Designing a nanobody against a Haliotis CRADD-like protein

The nanobody covers a patch of helices and loops on the death domain-containing protein CRADD-like from Haliotis, where hydrophobic side chains lie among charged and polar ones.

Target sequence: MSSDGAGASEDTGSHSQEQEEACFPAWFRRSVPENRQRQKLTQKSLMMLVPFIGGNWEFVAMELDITAAQVEKFKKANPGSPDSQMMNVFLKWLQARGSEATLEAFVRVLWKCNNLCTVDWDGIEKILINGNNMD

Starting nanobody: QVKLEESGGGLVQAGGSLRLSCAASGRTDSISAMGWFRQTPGKERELVAAINWRTGNKHYADSVKGRFTISRDNAKSTVYLQMNSLKPEDTAVYYCAALTRYDSDAYWGPGTQVTVSS

Predicted complex (target, then binder):
Amino acid sequence: MSSDGAGASEDTGSHSQEQEEACFPAWFRRSVPENRQRQKLTQKSLMMLVPFIGGNWEFVAMELDITAAQVEKFKKANPGSPDSQMMNVFLKWLQARGSEATLEAFVRVLWKCNNLCTVDWDGIEKILINGNNMD
Amino acid sequence: QVKLEESGGGLVQAGGSLRLSCAASGRTDSISAMGWFRQTPGKERELVAAINWRTGNKHYADSVKGRFTISRDNAKSTVYLQMNSLKPEDTAVYYCAALTRYDSDAYWGPGTQVTVSS
Repeated sequence: MSSDGAGASEDTGSHSQEQEEACFPAWFRRSVPENRQRQKLTQKSLMMLVPFIGGNWEFVAMELDITAAQVEKFKKANPGSPDSQMMNVFLKWLQARGSEATLEAFVRVLWKCNNLCTVDWDGIEKILINGNNMD
Repeated sequence: QVKLEESGGGLVQAGGSLRLSCAASGRTDSISAMGWFRQTPGKERELVAAINWRTGNKHYADSVKGRFTISRDNAKSTVYLQMNSLKPEDTAVYYCAALTRYDSDAYWGPGTQVTVSS
């Protein structure tokens, strides 16, 4: 039985404050300016984050509603370069979602995939906390 | 919470087939995605196939495309992996995983051994 300390509250689809905070790394809500959390993720910001996303990243793409056909297209176009594959795939998400493709939307999905995919959260945190010039 | 249990593993000859099942119980109405991963000793778990629960979109590892098929039974909260044309390199422990809409961690089953002999 896990004793991770995730609140005792049941997940019934409620958006309680504690459940919403658990959808993110602890530092995200506290240390990233709120206006940046809600801003559309830029291509430059995405390019800086992608190197910290590793194995099984295709699961992240699926959670962002990118189809297998789109993923396959970009994997074939960028053989041997996982960063380029990911960059092109996640750019499709940025384009498809418009203003809803926010920094917080991306981080929520990455965090949700945290123990399925290899993510260097120390690297992500450094970029996001220190990166006011990521625009 | 969600509990996952795999079944259908075993020993099979190369070229043969197996069908894995993963039954979810508990708060299964919150499931947003399910998938199959596999692991050989000394390596990280590798994504094999995944399905988005809302849309039905499916993803496959390159090494299994055309041979494996993921599917679901919405009424039973169950995902399947049909494994055809099996090869010795498919030998691994196969794990089922699930994501839910609001939980921060994935749920994992205990795994089922698949062994493909020449």

Numbering is sequential along each chain, with no antibody scheme. The binder's framework and its CDR loops meet the target's hydrophobic Phe59, Met62 and Leu116, along with charged Glu63, Asp65 and Lys112. All structures and effects on binding here are computed rather than measured. Each variant mutates the baseline, meaning the best binder so far.

1. Problem: I only have budget for variants that improve binding. Does R27K with A33W and H59R qualify? Solution: It doesn't; predicted binding drops sharply. In the baseline, binder Ala33 rests on target Phe59, binder His59 lies against target Met62, Ala68 and Val71, and binder Arg27 has no lasting contact. The variant cannot be placed reliably, so crowding by the larger side chains is only a guess.

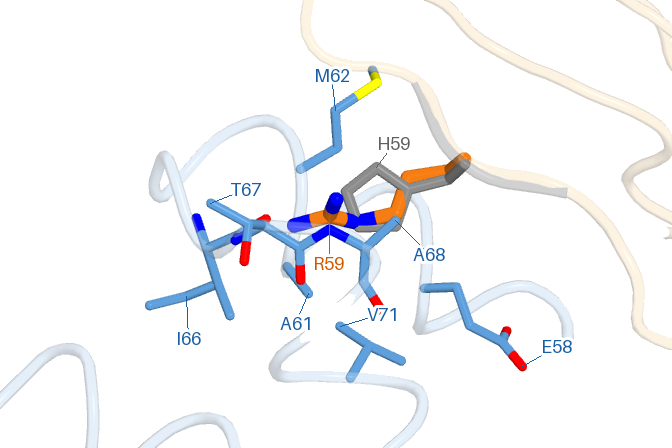
H59R overlaid on the baseline pose near target Met62, Ile66, Ala68 and Val71, with the old side chain gray, the new orange and target residues blue. In every panel, a dashed line is a polar contact in that particular model; a bond that most other predictions lack is treated as absent in the text.

2. Problem: Is the D105Q variant worth synthesizing if my goal is tighter binding? Solution: Yes, likely; predicted binding improves, and this becomes the baseline. In CDR3, Asp105 grazes target Asn115, while glutamine also brushes target Lys112 and Asn114. Such faint contacts do not explain the gain.

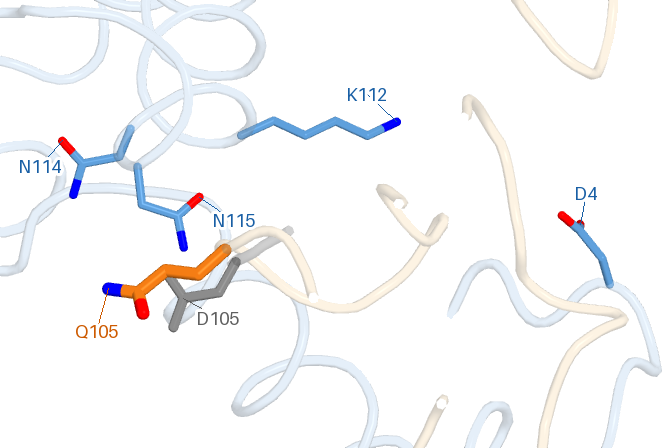
D105Q beside target Lys112, Asn114 and Asn115.

3. Problem: What happens to affinity when A50G, N57P and A106S are introduced? Solution: Predicted affinity falls steeply. Binder Ala50 normally sits on target Phe59 and Met62, and binder Ala106 on target Leu116. Glycine removes a methyl group, serine adds polarity and proline constrains CDR2. Any could hurt, but no trustworthy pose emerges.

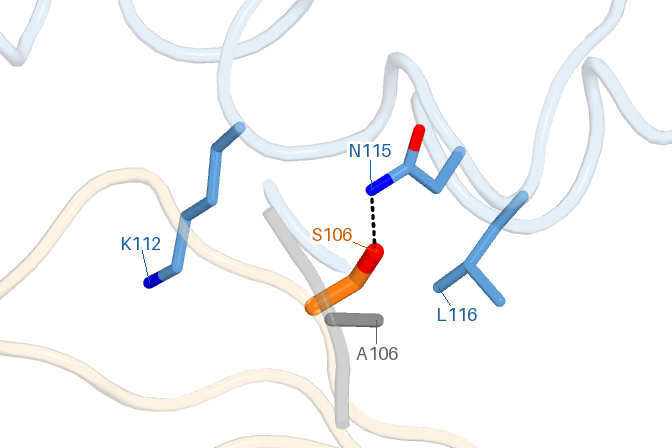
A106S beside target Lys112, Asn115 and Leu116.

4. Problem: My budget covers only improved binders. Does N57D with K58I and D103E qualify? Solution: It qualifies; predicted binding rises greatly, and all three mutations are kept. In CDR2, Asn57 only skims the target, whereas Asp57 lies against target Thr67 and hydrogen-bonds to the Ala68 backbone. Binder positions 58 and 103 stay marginal. A carboxylate suits a backbone NH, making Asp57 a plausible contributor, though it is not tested alone.

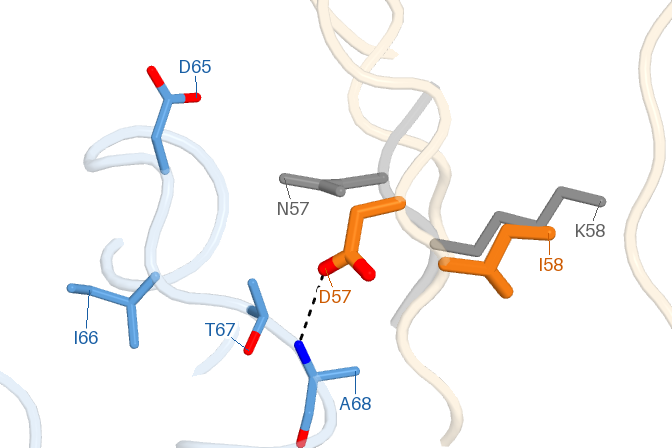
N57D and K58I beside target Thr67 and Ala68.

5. Problem: Is a variant with S32E, I51G and D57N worth making for tighter binding? Solution: Probably not; predicted binding looks unchanged, so the baseline stays. Unlike serine, Glu32 in CDR1 forms a salt bridge with target Lys112, but it also approaches negatively charged Glu63. Binder Asn57 bonds to the target backbone at Ile66 instead of Ala68, and binder Asn52 switches from target Met62 and Asp65 to Glu63. Gains and losses may cancel.

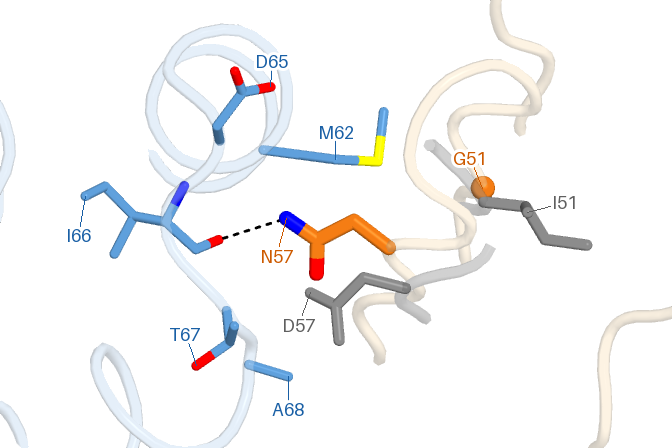
D57N and I51G beside target Met62, Ile66, Thr67 and Ala68.

6. Problem: How does affinity respond to I51L, L99F and R101E? Solution: Modelled affinity falls a long way. In CDR3, Leu99 fits among target Phe59, Glu63, Lys112 and Leu116. Phenylalanine loses the Glu63 contact, and binder Ala33 leaves target Phe59. The rigid ring may fit poorly, although the two peripheral mutations could also contribute.

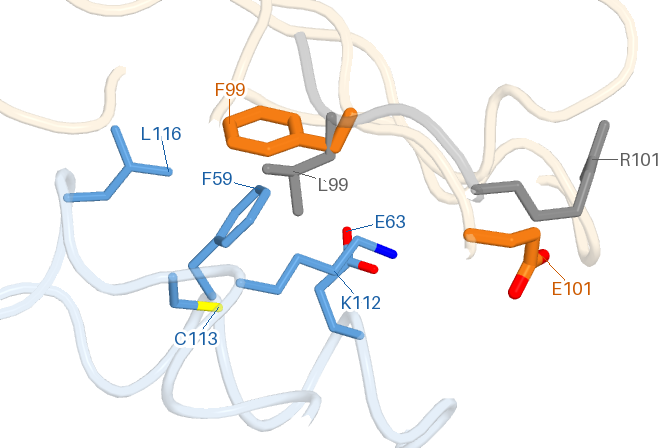
L99F and R101E beside target Phe59, Glu63, Lys112 and Leu116.

7. Problem: I can fund only gains in binding. Does N52L qualify? Solution: It doesn't; computed binding goes far down. Asn52 in CDR2 hydrogen-bonds to target Asp65 and the Met62 backbone. Leucine still touches Met62 but cannot make these bonds, and binder His59 loses its hold on target Ile66 and Ala68. Hydrophobic contact alone seems insufficient here.

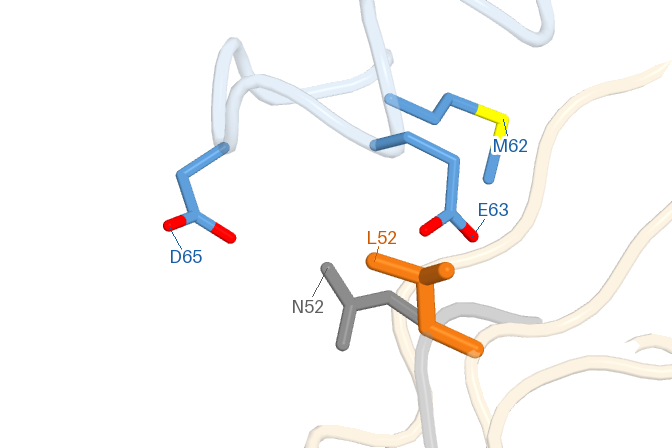
N52L beside target Met62, Glu63 and Asp65.

8. Problem: For tighter binding, is A33R with D57N and Y102R worth synthesizing? Solution: No, it is predicted to bind far worse. Binder Arg33 trades alanine's contact with target Phe59 for salt bridges to Glu63 and Asp65. Meanwhile, binder positions 52, 57 and 59 lose hydrogen bonds to the target backbone, and position 102 leaves target His15. The new charge pairs apparently cannot compensate.

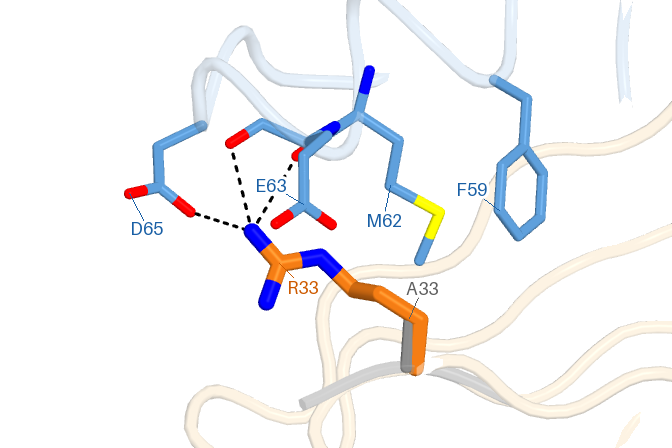
A33R beside target Phe59, Met62, Glu63 and Asp65.

9. Problem: What happens to affinity with A50S, N52Q and D57Y? Solution: Predicted affinity plunges. These CDR2 mutations put a hydroxyl where alanine meets target Phe59 and Met62, lengthen the amide that reaches target Asp65, and remove the carboxylate facing target Ala68. Without a dependable pose, the cause stays open.

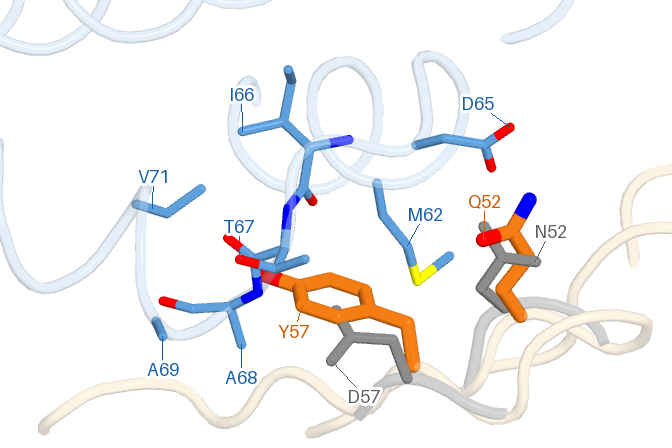
D57Y and N52Q overlaid on the baseline pose near target Met62, Asp65, Thr67 and Ala68.

10. Problem: Only better binders fit my budget. Does N52T qualify? Solution: It doesn't; predicted binding is much weaker. Threonine touches target Met62 but lacks asparagine's hydrogen bonds, and the salt bridge from binder Arg54 to target Asp65 disappears. Polarity alone seems inadequate; the amide's reach and geometry probably matter.

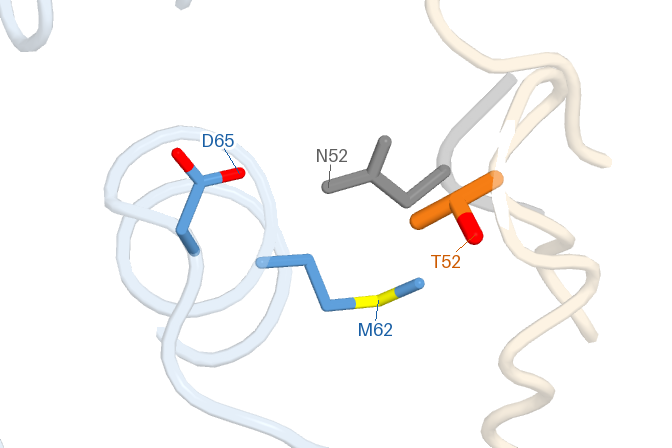
N52T beside target Met62 and Asp65.

11. Problem: Is I51V worth synthesizing for tighter binding? Solution: Probably not; modelled binding looks unchanged, and isoleucine stays. Either side chain at this CDR2 position merely grazes target Met62, so shortening it probably costs the interface little.

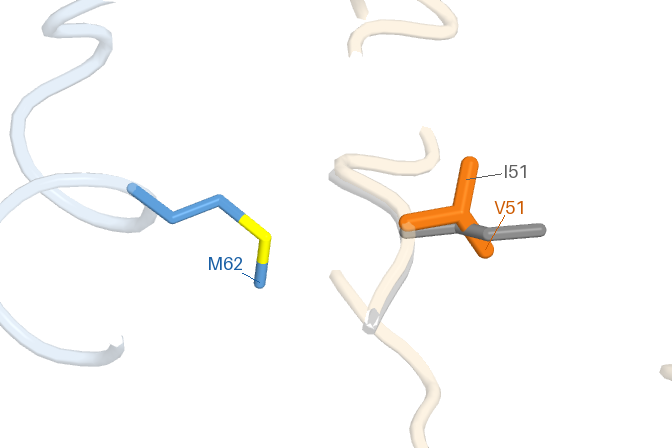
I51V beside target Met62.

12. Problem: What do D57N, Y102R and Q105D do to affinity? Solution: Predicted affinity falls. Binder Asn57 loses aspartate's bond to target Ala68, and binder Arg102 gives up tyrosine's contact with target His15. Binder Asp105 gains a hydrogen bond to target Asn115, yet reverses an earlier favorable mutation. Any of the three could contribute.

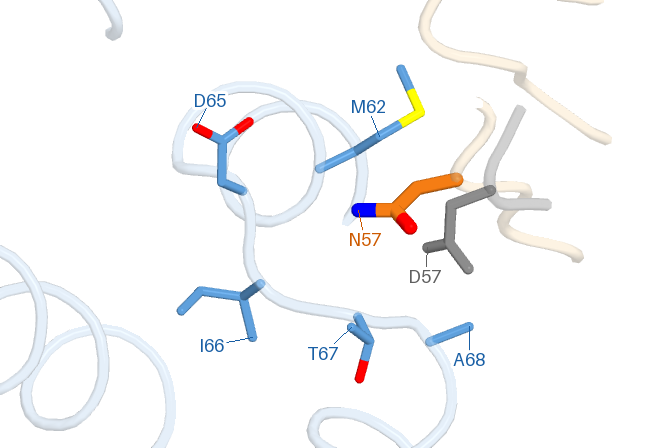
D57N beside target Met62, Thr67 and Ala68.

13. Problem: I can pay only for improved binding. Does M34V qualify? Solution: It doesn't; computed binding is flat, and the baseline stands. Met34 in CDR1 has no persistent target contact, and valine only brushes target Phe59, apparently too lightly to matter.

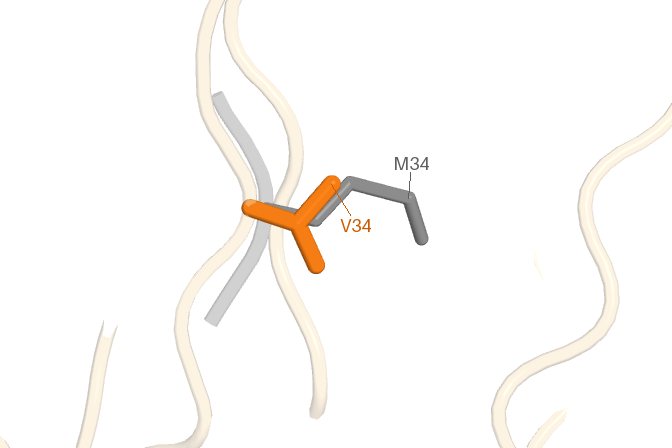
M34V, with no target residue close enough to draw.

14. Problem: Is S32T with A33L and T100V worth making if I want tighter binding? Solution: Yes, likely; predicted binding improves, and this becomes the baseline. In CDR1, Thr32 turns serine's faint contact with target Glu63 into a hydrogen bond, while Leu33 keeps alanine's contact with target Phe59 and extends to Met62 and Glu63. Binder Val100 retains threonine's backbone bond to target Lys112. Fuller coverage may help, but no mutation is isolated.

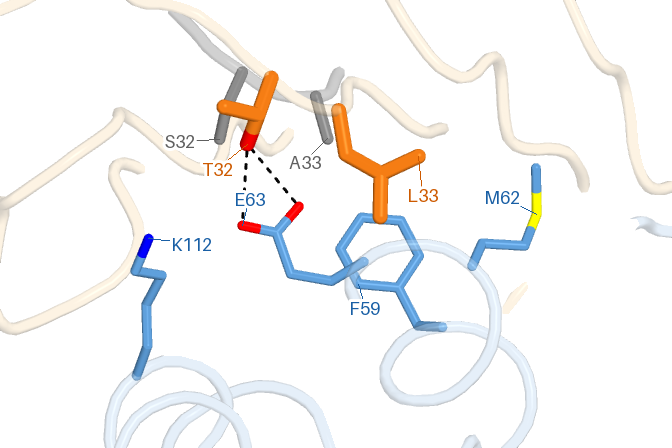
A33L and S32T beside target Phe59, Met62, Glu63 and Lys112.

15. Problem: What happens to affinity when Q105F is introduced? Solution: Modelled affinity falls. In this baseline, binder Gln105 hydrogen-bonds to the backbone of target Trp111. Phenylalanine's ring cannot do so and only skims target Lys112, while binder Tyr102 slips off target His15. These losses plausibly explain the decline.

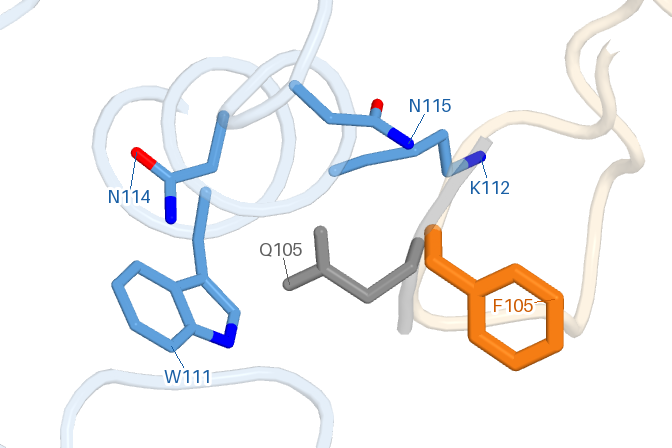
Q105F beside target Trp111, Lys112, Asn114 and Asn115.

16. Problem: With budget only for improved binding, does L33V with I51T and S104P qualify? Solution: It doesn't; predicted binding is flat, so the baseline stays. Binder Val33 covers the same target residues as leucine, and binder Pro104, like serine, rests on target Ala22 and Cys23. Binder position 51 remains peripheral. The preserved contacts fit the unchanged outcome.

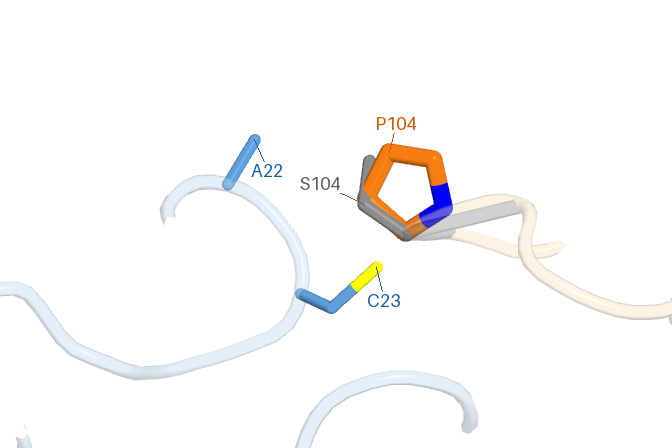
S104P beside target Ala22 and Cys23.

The best design overall is variant 14, carrying S32T, A33L, N57D, K58I, T100V, D103E and D105Q. It is predicted to bind far better than the starting nanobody, with a confidently modelled interface.

Final sequence: QVKLEESGGGLVQAGGSLRLSCAASGRTDSITLMGWFRQTPGKERELVAAINWRTGDIHYADSVKGRFTISRDNAKSTVYLQMNSLKPEDTAVYYCAALVRYESQAYWGPGTQVTVSS

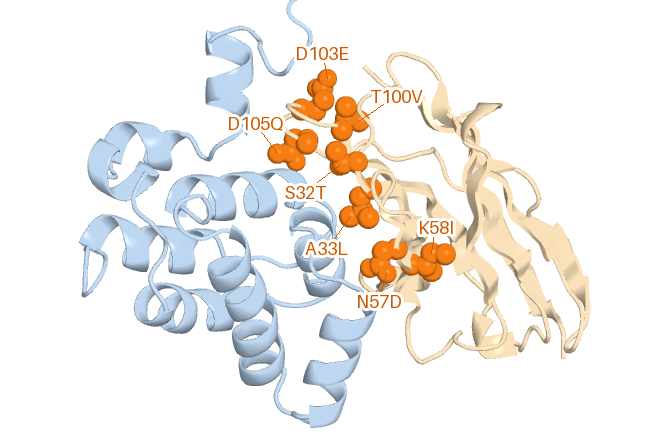
The final complex, with the target pale blue, the binder pale orange and side chains that differ from the start as orange spheres.

For this target, the predictions favor hydrophobic cover over its Phe59, Met62 and Leu116, supplied by binder Leu33, Ala50, Leu99 and Ala106 and the unmutated framework residues Phe37, Leu47 and Trp108. Leucine or valine suits binder position 33. Tryptophan or arginine there, glycine or serine at 50, and phenylalanine at 99 appear in much poorer variants, though always alongside other mutations.

Around that center, the predictions favor precisely placed polar groups: binder Asn52 facing target Asp65 and the Met62 backbone, binder Asp57 facing the target's Ala68 backbone, and binder Gln105 facing its Trp111 backbone. Binder Thr32, Arg54 and Tyr102 add contacts to target Glu63, Asp65 and His15, respectively. The clearest things to avoid in the binder are leucine or threonine at 52 and phenylalanine or aspartate at 105. Added salt bridges bring no predicted gain in variants that also disturb existing hydrogen bonds.